The target is a tRNA (guanine(46)-N(7))-methyltransferase from Nitrososphaerota.

Target sequence: MRKKIPFVPSPHDVVEKMLSIADPKPDELLIDLGSGDGRIVISAAKDYRCRSLGVEIEDTLIDHSMRRVQRLGLKNVKIVKADLYRFDPSNADIVTLYLLPETLRALKPKLLNLKRGARIICHDYKMPGLEPDEIYVVKSRTTGRNHLIYLYEID

Starting minibinder sequence: QKNKKERYNMELKGKFKKDGTVKVKLKFYEGGKLKKKLKGTLSRKKFKKFFDEAIKLKTIINEYDIDIDEAAEMMMEVADNGELEIEDEQ

Modelled complex:
């Protein structure tokens, strides 16, 4: 049966590549819209020492990710219960997304208004109607298939 | 990658430029070690074809044990030879 890619978490090796492309600095804030089990925000904080914020609406996923953050002693990670359509990401230096095209279309105006120097990293789905600044192909050992990563830089 | 099935790996990057071209980098690894790199600039149309062919090659390179030199030559042919450079990493 088919499980849509947006409903499956980004594989850990894809997350590693997304973060290497984003190259978060310690004084930067990464926001993951639809943070799931927190794997992106946790890895960013742990491996790059940046601040990170996960936006998630499902209580079960929030509880899971918060327990992991607490267990790892990470003080630079926050998980917020919020509707990603209404959340204001304007403070972000980096925004990561693994969302369906229609959701990306709805978020596009907010994302393009991020501060100068911000970057947007999309897994598998590009922003509709917008040419990326860079595209990468990564084969995941977890899924056995190729994944696309799109980079958009805000001027 | 201790899995014998994945002897070779390819990584593709494209950077889209305002002038209508794409700066391309395609890296070939054997056993996790970078062995060969193709780089250059392609039109968007040629990049689309190059990207599609790179995905196809990436899918079969391990199944058919395609030699990295051979793989690089195949991708150079897709780019019409004159727009990319090969760099050996030894």
């Amino acid at each position: 049966m088919r499980k849509k890619i947006p409903f499956v978490p980004s594989p850990h090796d894809v997350v590693e590549k997304m973060l290497s492309i984003a190259d978060p600095k310690p004084d930067e804030l990464l926001i993951d819209l639809g943070s799931g089990d927190g794997r992106i925000v946790i890895s960013a904080a742990k491996d790059y020492r940046c601040r990170s914020l996960g936006v998630e609406i499902e209580d079960t996923l929030i509880d899971h990710s918060m327990r992991r953050v607490q267990r790892l002693g990470l003080k630079n990670v926050k998980i917020v219960k919020a509707d990603l359509y209404r959340f204001d990401p304007s403070n972000a230096d980096i925004v990561t997304l693994y969302l369906l095209p229609e959701t990306l279309r709805a978020l596009k105006p907010k994302l393009l208004n991020l501060k100068r120097g911000a970057r947007i990293i999309c897994h598998d789905y590009k922003m509709p109607g917008l040419e990326p600044d860079e595209i990468y192909v990564v084969k995941s050992r977890t899924t056995g298939r190729n994944h696309l990563i799109y980079l958009y830089e805000i001027d | 990658q201790k899995n014998k099935k994945e002897r070779y790996n390819m990584e593709l990057k494209g950077k889209f430029k305002k002038d209508g071209t794409v700066k391309v980098k395609l890296k070939f690894y054997e056993g996790g070690k970078l062995k060969k790199k193709l780089k250059g600039t392609l039109s968007r149309k040629k990049f689309k074809k190059f990207f599609d062919e790179a995905i196809k090659l990436k899918t079969i390179i391990n199944e058919y044990d395609i030699d990295i030199d051979e793989a690089a030559e195949m991708m150079m042919e897709v780019a019409d030879n004159g727009e990319l450079e090969i760099e050996d990493e030894q």

Every structure and binding effect described here comes from computer prediction, not from measurement.

Before F16N goes on an order sheet, is it predicted to hurt binding?

Result: Yes, predicted binding suffers badly, so the starting design remains the template, the best design so far. Phe16, on the binder's first strand, rests against the target's Glu131, Pro132 and Ile135 and shares a backbone hydrogen bond with Asp133. The mutant has no reliable bound pose, probably because small, polar asparagine cannot replace the ring's broad nonpolar surface.

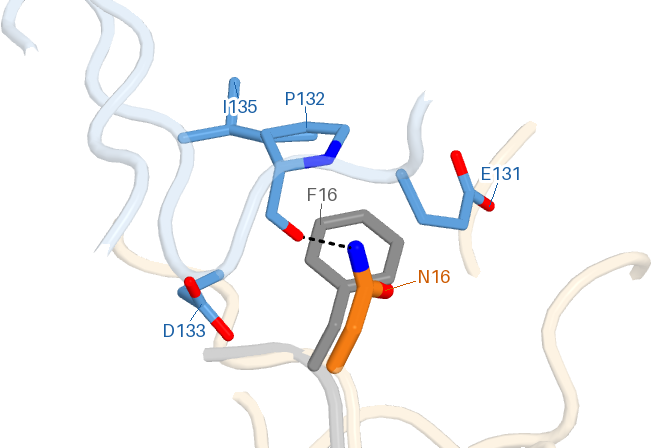
F16N near the target's Glu131, Pro132, Asp133 and Ile135, with the old side chain gray, the new one orange and target residues blue. Only one of the repeated predictions is pictured each time, with dashes for its possible hydrogen bonds; the discussion ignores those that don't recur across predictions.

Hypothetically, would E11K make this binder worse or better at binding?

Result: Far worse in the prediction, with no dependable docking. Glu11, on the same strand, only grazes the target's Lys17 and Val137, so lost packing explains little. A positive charge near Lys17 may be unwelcome.

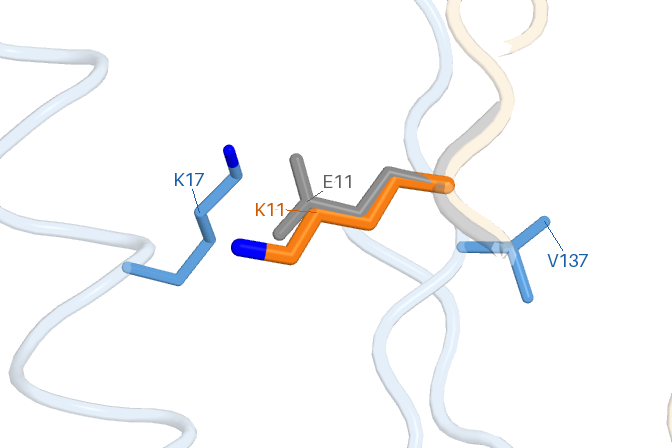
E11K, laid onto the template's pose, beside the target's Lys17 and Val137.

Is the K15Y mutant likely to gain or lose affinity?

Result: It is predicted to lose a great deal. The binder's strand residue Lys15 lies against the target's Glu134, whereas the tyrosine mutant cannot be placed with confidence. A flexible, positive side chain plausibly suits this acidic spot better than a neutral ring.

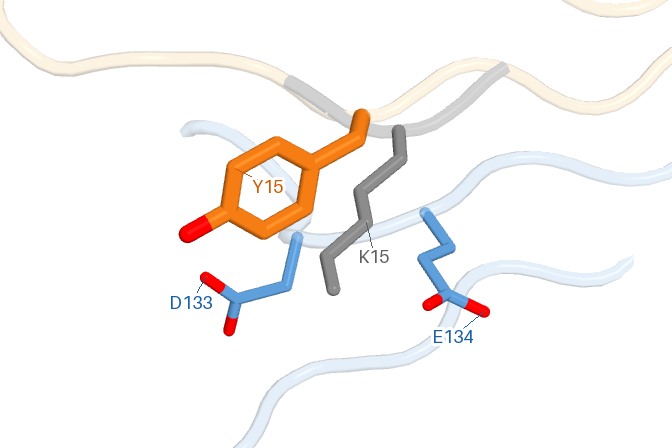
K15Y beside the target's Asp133 and Glu134.

Could you check whether I55V gives the target a stronger partner than the template?

Result: No, a computationally equivalent one, so the swap is not kept. Ile55, on the binder's first helix, touches the target's Val137. Valine preserves that nonpolar contact despite being a carbon smaller, and a new backbone hydrogen bond to the target's Asn146 brings no evident benefit.

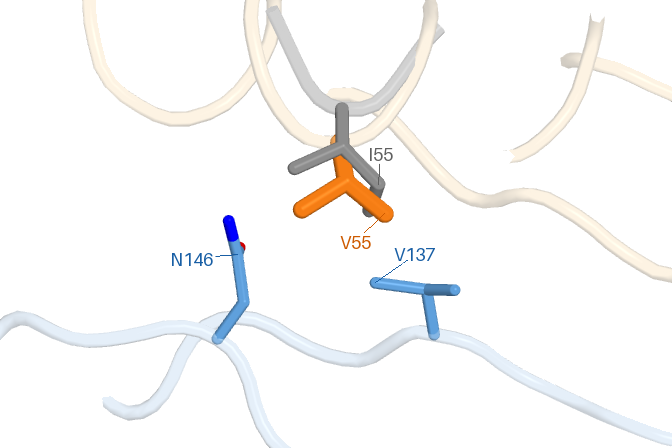
I55V with the target's Val137 and Asn146.

Before ordering E6Q, should we expect it to hurt binding?

Result: No, it is predicted to be essentially neutral, and the template stands. The binder's loop residue Glu6 forms a salt bridge with the target's Lys139. Glutamine offers a hydrogen bond instead, which suggests that an uncharged polar partner is enough.

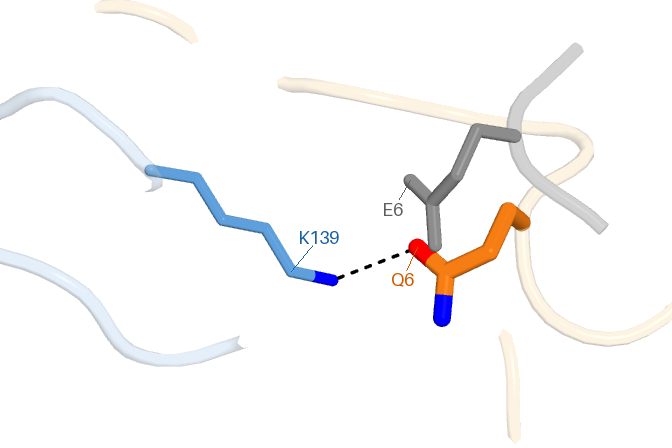
E6Q with the target's Lys139.

Would F16Q make the binder worse or better?

Result: Far worse, by prediction. The strand's contacts with the target's Glu131, Pro132, Asp133 and Ile135 give way to an uncertain pose. Glutamine reaches farther than asparagine, but apparently length cannot stand in for a hydrophobic ring.

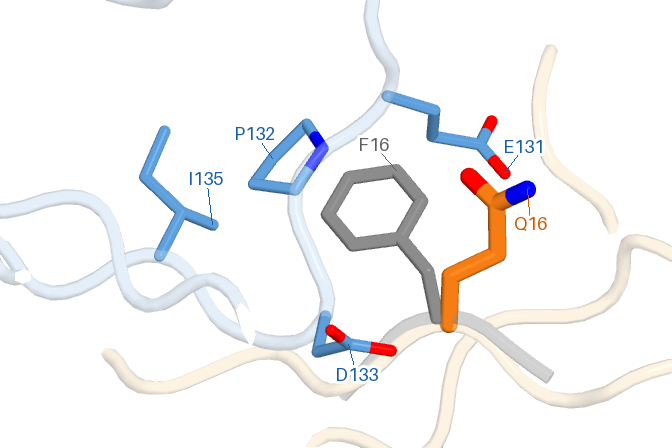
F16Q, laid onto the template's pose, near the target's Glu131, Pro132, Asp133 and Ile135.

Is the E11D/K13V mutant likely to gain or lose affinity?

Result: Likely neither; predicted affinity holds, and neither swap is retained. On the binder's strand, Asp11 stays negative and brushes the target's Val137, Val138 and Lys139. Val13 keeps Lys13's contact with the target's Tyr136 but gives up its packing and salt bridge with Glu134, while the binder's Phe16 gains contact with Asp133. That salt bridge looks dispensable, although the swaps could be offsetting each other.

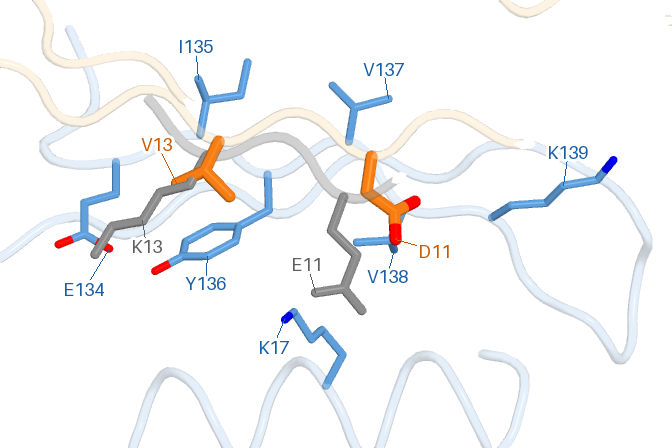
E11D/K13V with the target's Lys17 and the stretch from Glu134 to Lys139.

Does K15E offer the target a stronger partner than the template?

Result: No, a weaker one in the prediction, without a trustworthy pose. An acid replaces the lysine that lay against the target's Glu134, so repulsion is plausible. Yet neutral tyrosine fares even worse, so the loss of lysine's own charge and shape probably matters too.

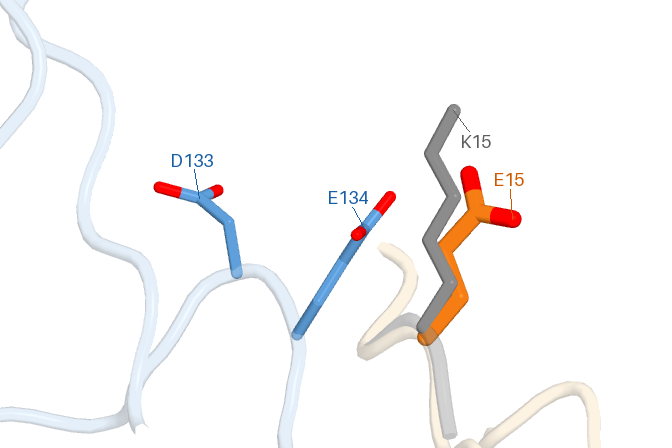
K15E beside the target's Asp133 and Glu134.

Before N3D/F16V is ordered, is it expected to harm binding?

Result: Yes, predicted binding suffers severely, and no convincing complex forms. The binder's Asn3 sits in a loop with no lasting hold on the target, while valine at 16 is nonpolar but much smaller than the ring that covered the target's Pro132 and Ile135. Earlier mutants make position 16 the likelier cause, but these two swaps are not tested apart.

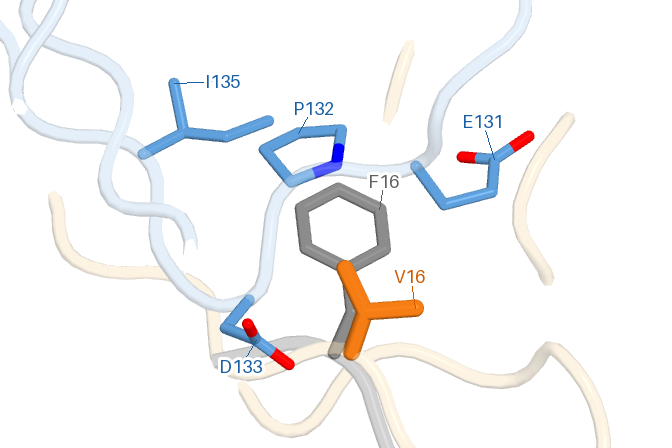
The F16V swap near the target's Glu131, Pro132, Asp133 and Ile135.

Hypothetically, would F47I leave the binder worse or better?

Result: Worse, as modelled. Phe47, on the binder's first helix, leans on the target's Ile135, and with isoleucine the pose becomes uncertain. Both side chains are hydrophobic, so the ring's size or shape may matter, either against the target or within the binder's own core.

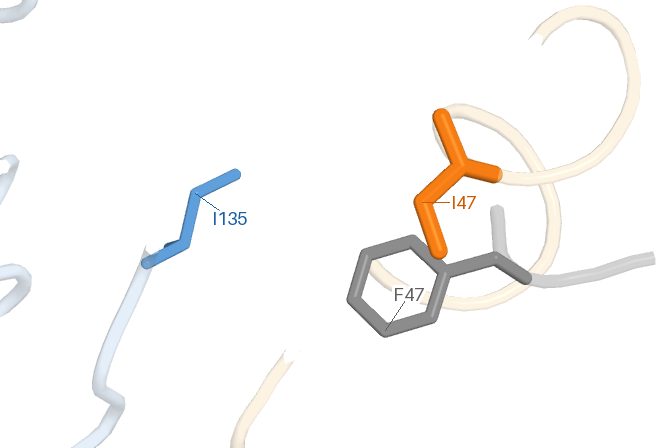
F47I with the target's Ile135.

Is the L12I mutant likely to gain or lose affinity?

Result: It is predicted to gain, and becomes the template. Like leucine, the binder's Ile12 packs against the target's Val137 and pairs with its backbone. The binder's Phe16 also picks up contact with Asp133, but that happens in E11D/K13V without benefit, so the contacts do not explain the gain. Isoleucine's branching near the backbone favors strands and may steady this pairing.

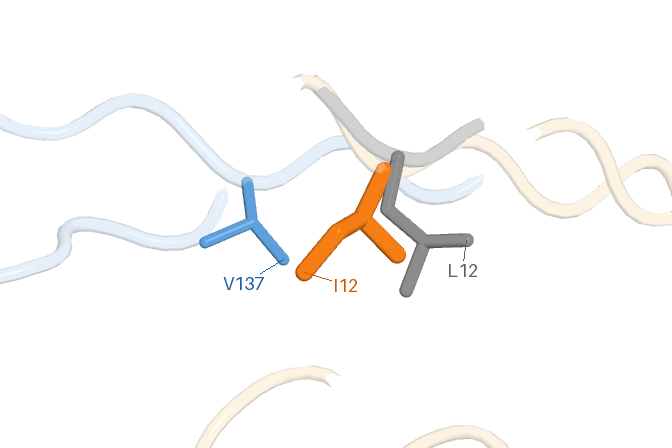
L12I with the target's Val137.

Could you check whether G14A makes a stronger partner than the new template?

Result: No, an equivalent one by prediction, so it is set aside. This strand position keeps its backbone hydrogen bond to the target's Ile135, while the binder's Phe47 loses touch with that residue. There seems to be room for a methyl group, and Phe47's value may lie more in supporting the fold than in that contact.

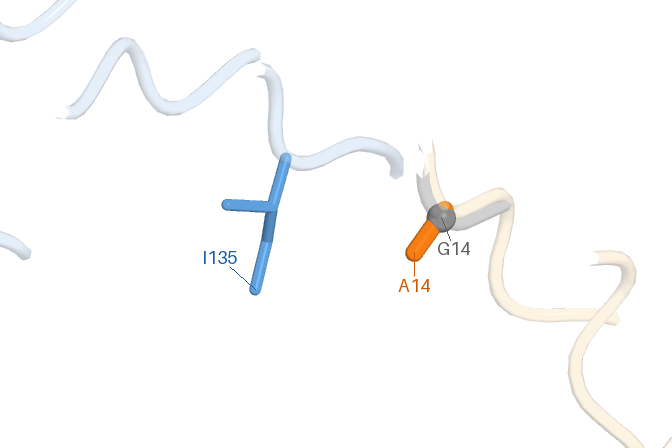
G14A with the target's Ile135.

Before R44V joins an order, is it predicted to hurt binding?

Result: Yes, predicted binding drops sharply. Arg44, on the binder's first helix, lies along the target's loop residue Glu131 and forms a salt bridge with it. Short, uncharged valine makes no lasting contact. The binder's Lys48 takes up a bridge to Glu131 and Lys13 packs against Glu134, but these evidently do not compensate.

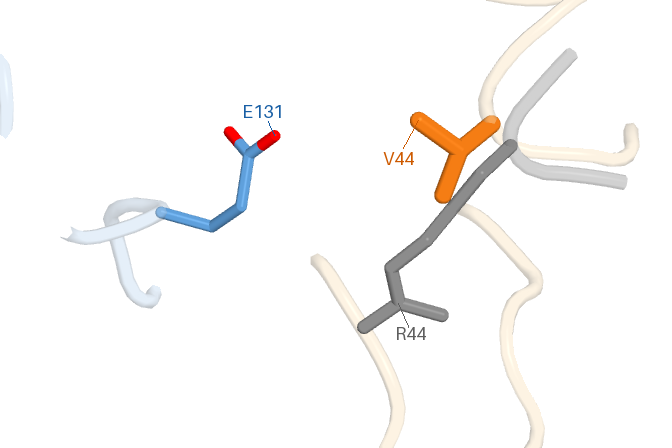
R44V with the target's Glu131.

Would K58E make the binder worse or better?

Result: Neither, in the prediction, and the template is unchanged. Lys58, farther along that helix, rests against the target's Val137, Lys139 and Asn146. Glutamate loses Val137 but gains a salt bridge to Lys139 and a hydrogen bond to Asn146. Such pairings may earn little because they compete with water.

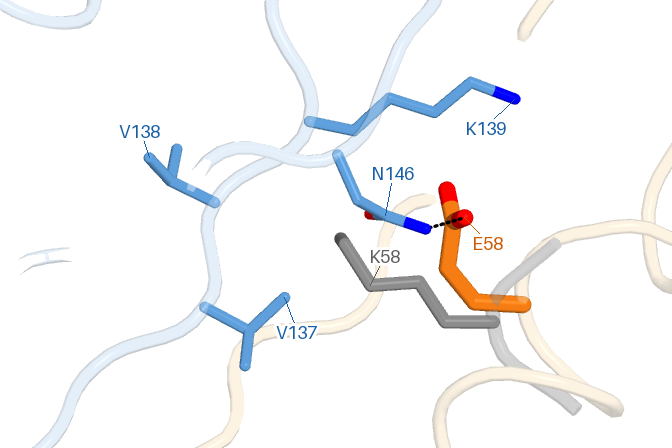
K58E with the target's Val137, Val138, Lys139 and Asn146.

Is the K58L mutant likely to gain or lose affinity?

Result: A gain is predicted, and Leu58 joins Ile12 in the template. Leucine sits against the target's Lys139 and Asn146 but no longer reaches Val137, so added contacts are not the reason. With both charges performing alike here, a helix-friendly, nonpolar side chain may simply fit better against the carbon portions of these target residues.

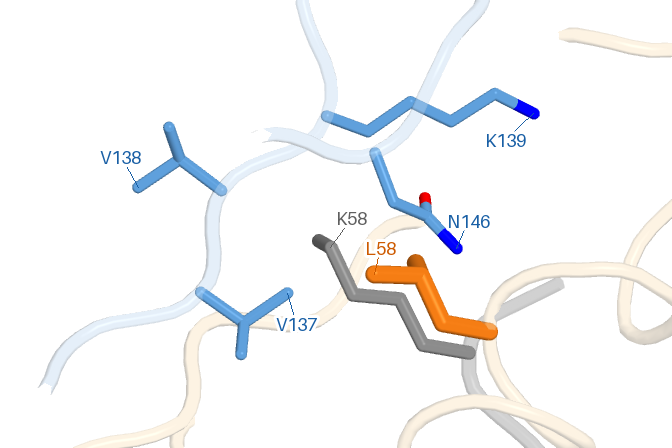
K58L with the target's Val137, Val138, Lys139 and Asn146.

Does G14A/L58M give the target a stronger partner than the template?

Result: Yes, a stronger one as computed, and both swaps are carried forward. Ala14 keeps the backbone bond to the target's Ile135. The longer, flexible Met58 leaves Lys139, retains Asn146 and reaches Val137 and Val138. Elsewhere, the binder's Glu11 settles against Val138, while its Lys13 loses the bridge to Glu134, and its Phe47 and Ile55 lose contact with Ile135 and Val137, respectively. G14A was neutral on an earlier template, which hints at methionine's hydrophobic reach, but L58M is not tested alone, so the gain belongs to the pair.

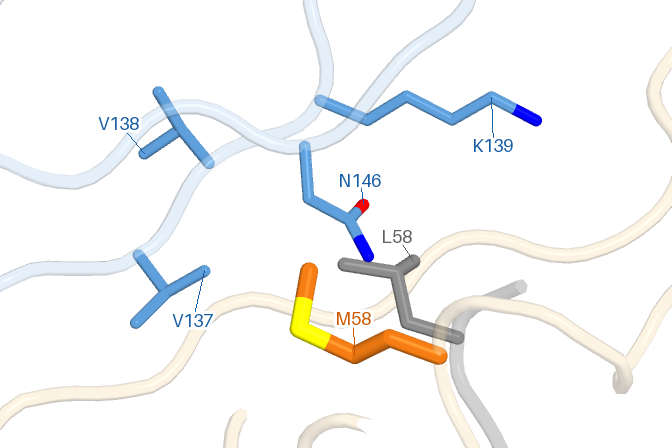
The L58M swap with the target's Val137, Val138, Lys139 and Asn146.

Before ordering R44K, should we expect binding to suffer?

Result: No, the predicted effect is essentially neutral, and Arg44 stays. Lysine preserves the salt bridge from the binder's helix to the target's Glu131. Set beside R44V, this suggests that the position needs a long, positive side chain, with either basic residue serving.

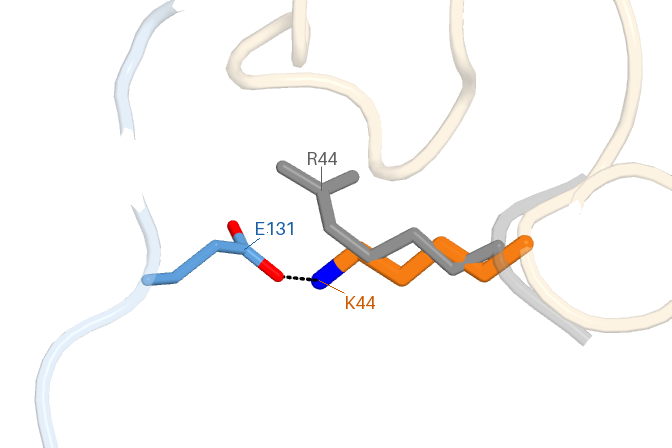
R44K with the target's Glu131.

The best design overall carries L12I/G14A/K58M and is predicted to bind far better than the start, with a confidently modelled interface.

Final sequence: QKNKKERYNMEIKAKFKKDGTVKVKLKFYEGGKLKKKLKGTLSRKKFKKFFDEAIKLMTIINEYDIDIDEAAEMMMEVADNGELEIEDEQ

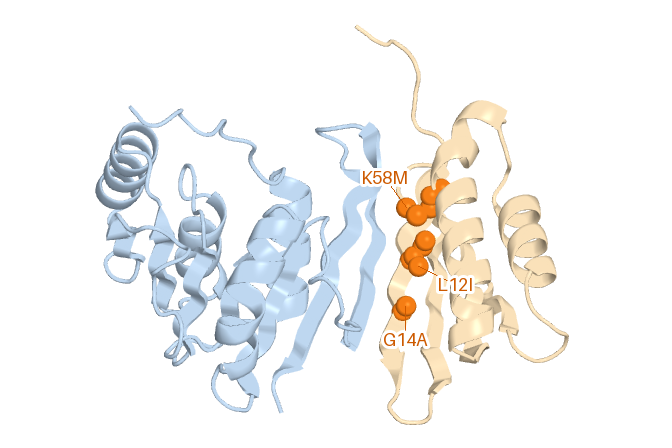
The whole final complex, with the target pale blue, the binder pale orange and side chains that differ from the start as orange spheres.

The predictions favor a binder that lays a strand alongside the target's Asp133 to Val137, with backbone hydrogen bonds from binder positions 12, 14 and 16. They favor isoleucine over leucine at 12, accept glycine or alanine at 14, and prefer phenylalanine at 16 to every replacement tried. On the binder's helix, Phe51, never varied, covers the target's Ile135, Val137 and Leu148, and Phe47 is worth keeping even without direct contact. Position 58 does best with a nonpolar side chain, ending as methionine against the target's Val137, Val138 and Asn146, with the binder's neighboring Thr59 hydrogen-bonded to Asn146.

Around this nonpolar center, the predictions favor arginine or lysine at binder position 44 for the target's Glu131, lysine at 15 beside Glu134, and an acid at 11, while the salt bridges from 6 and 13 appear optional. They argue against smaller or polar residues at 16, isoleucine at 47, lysine at 11, tyrosine or glutamate at 15, and a short, uncharged side chain at 44.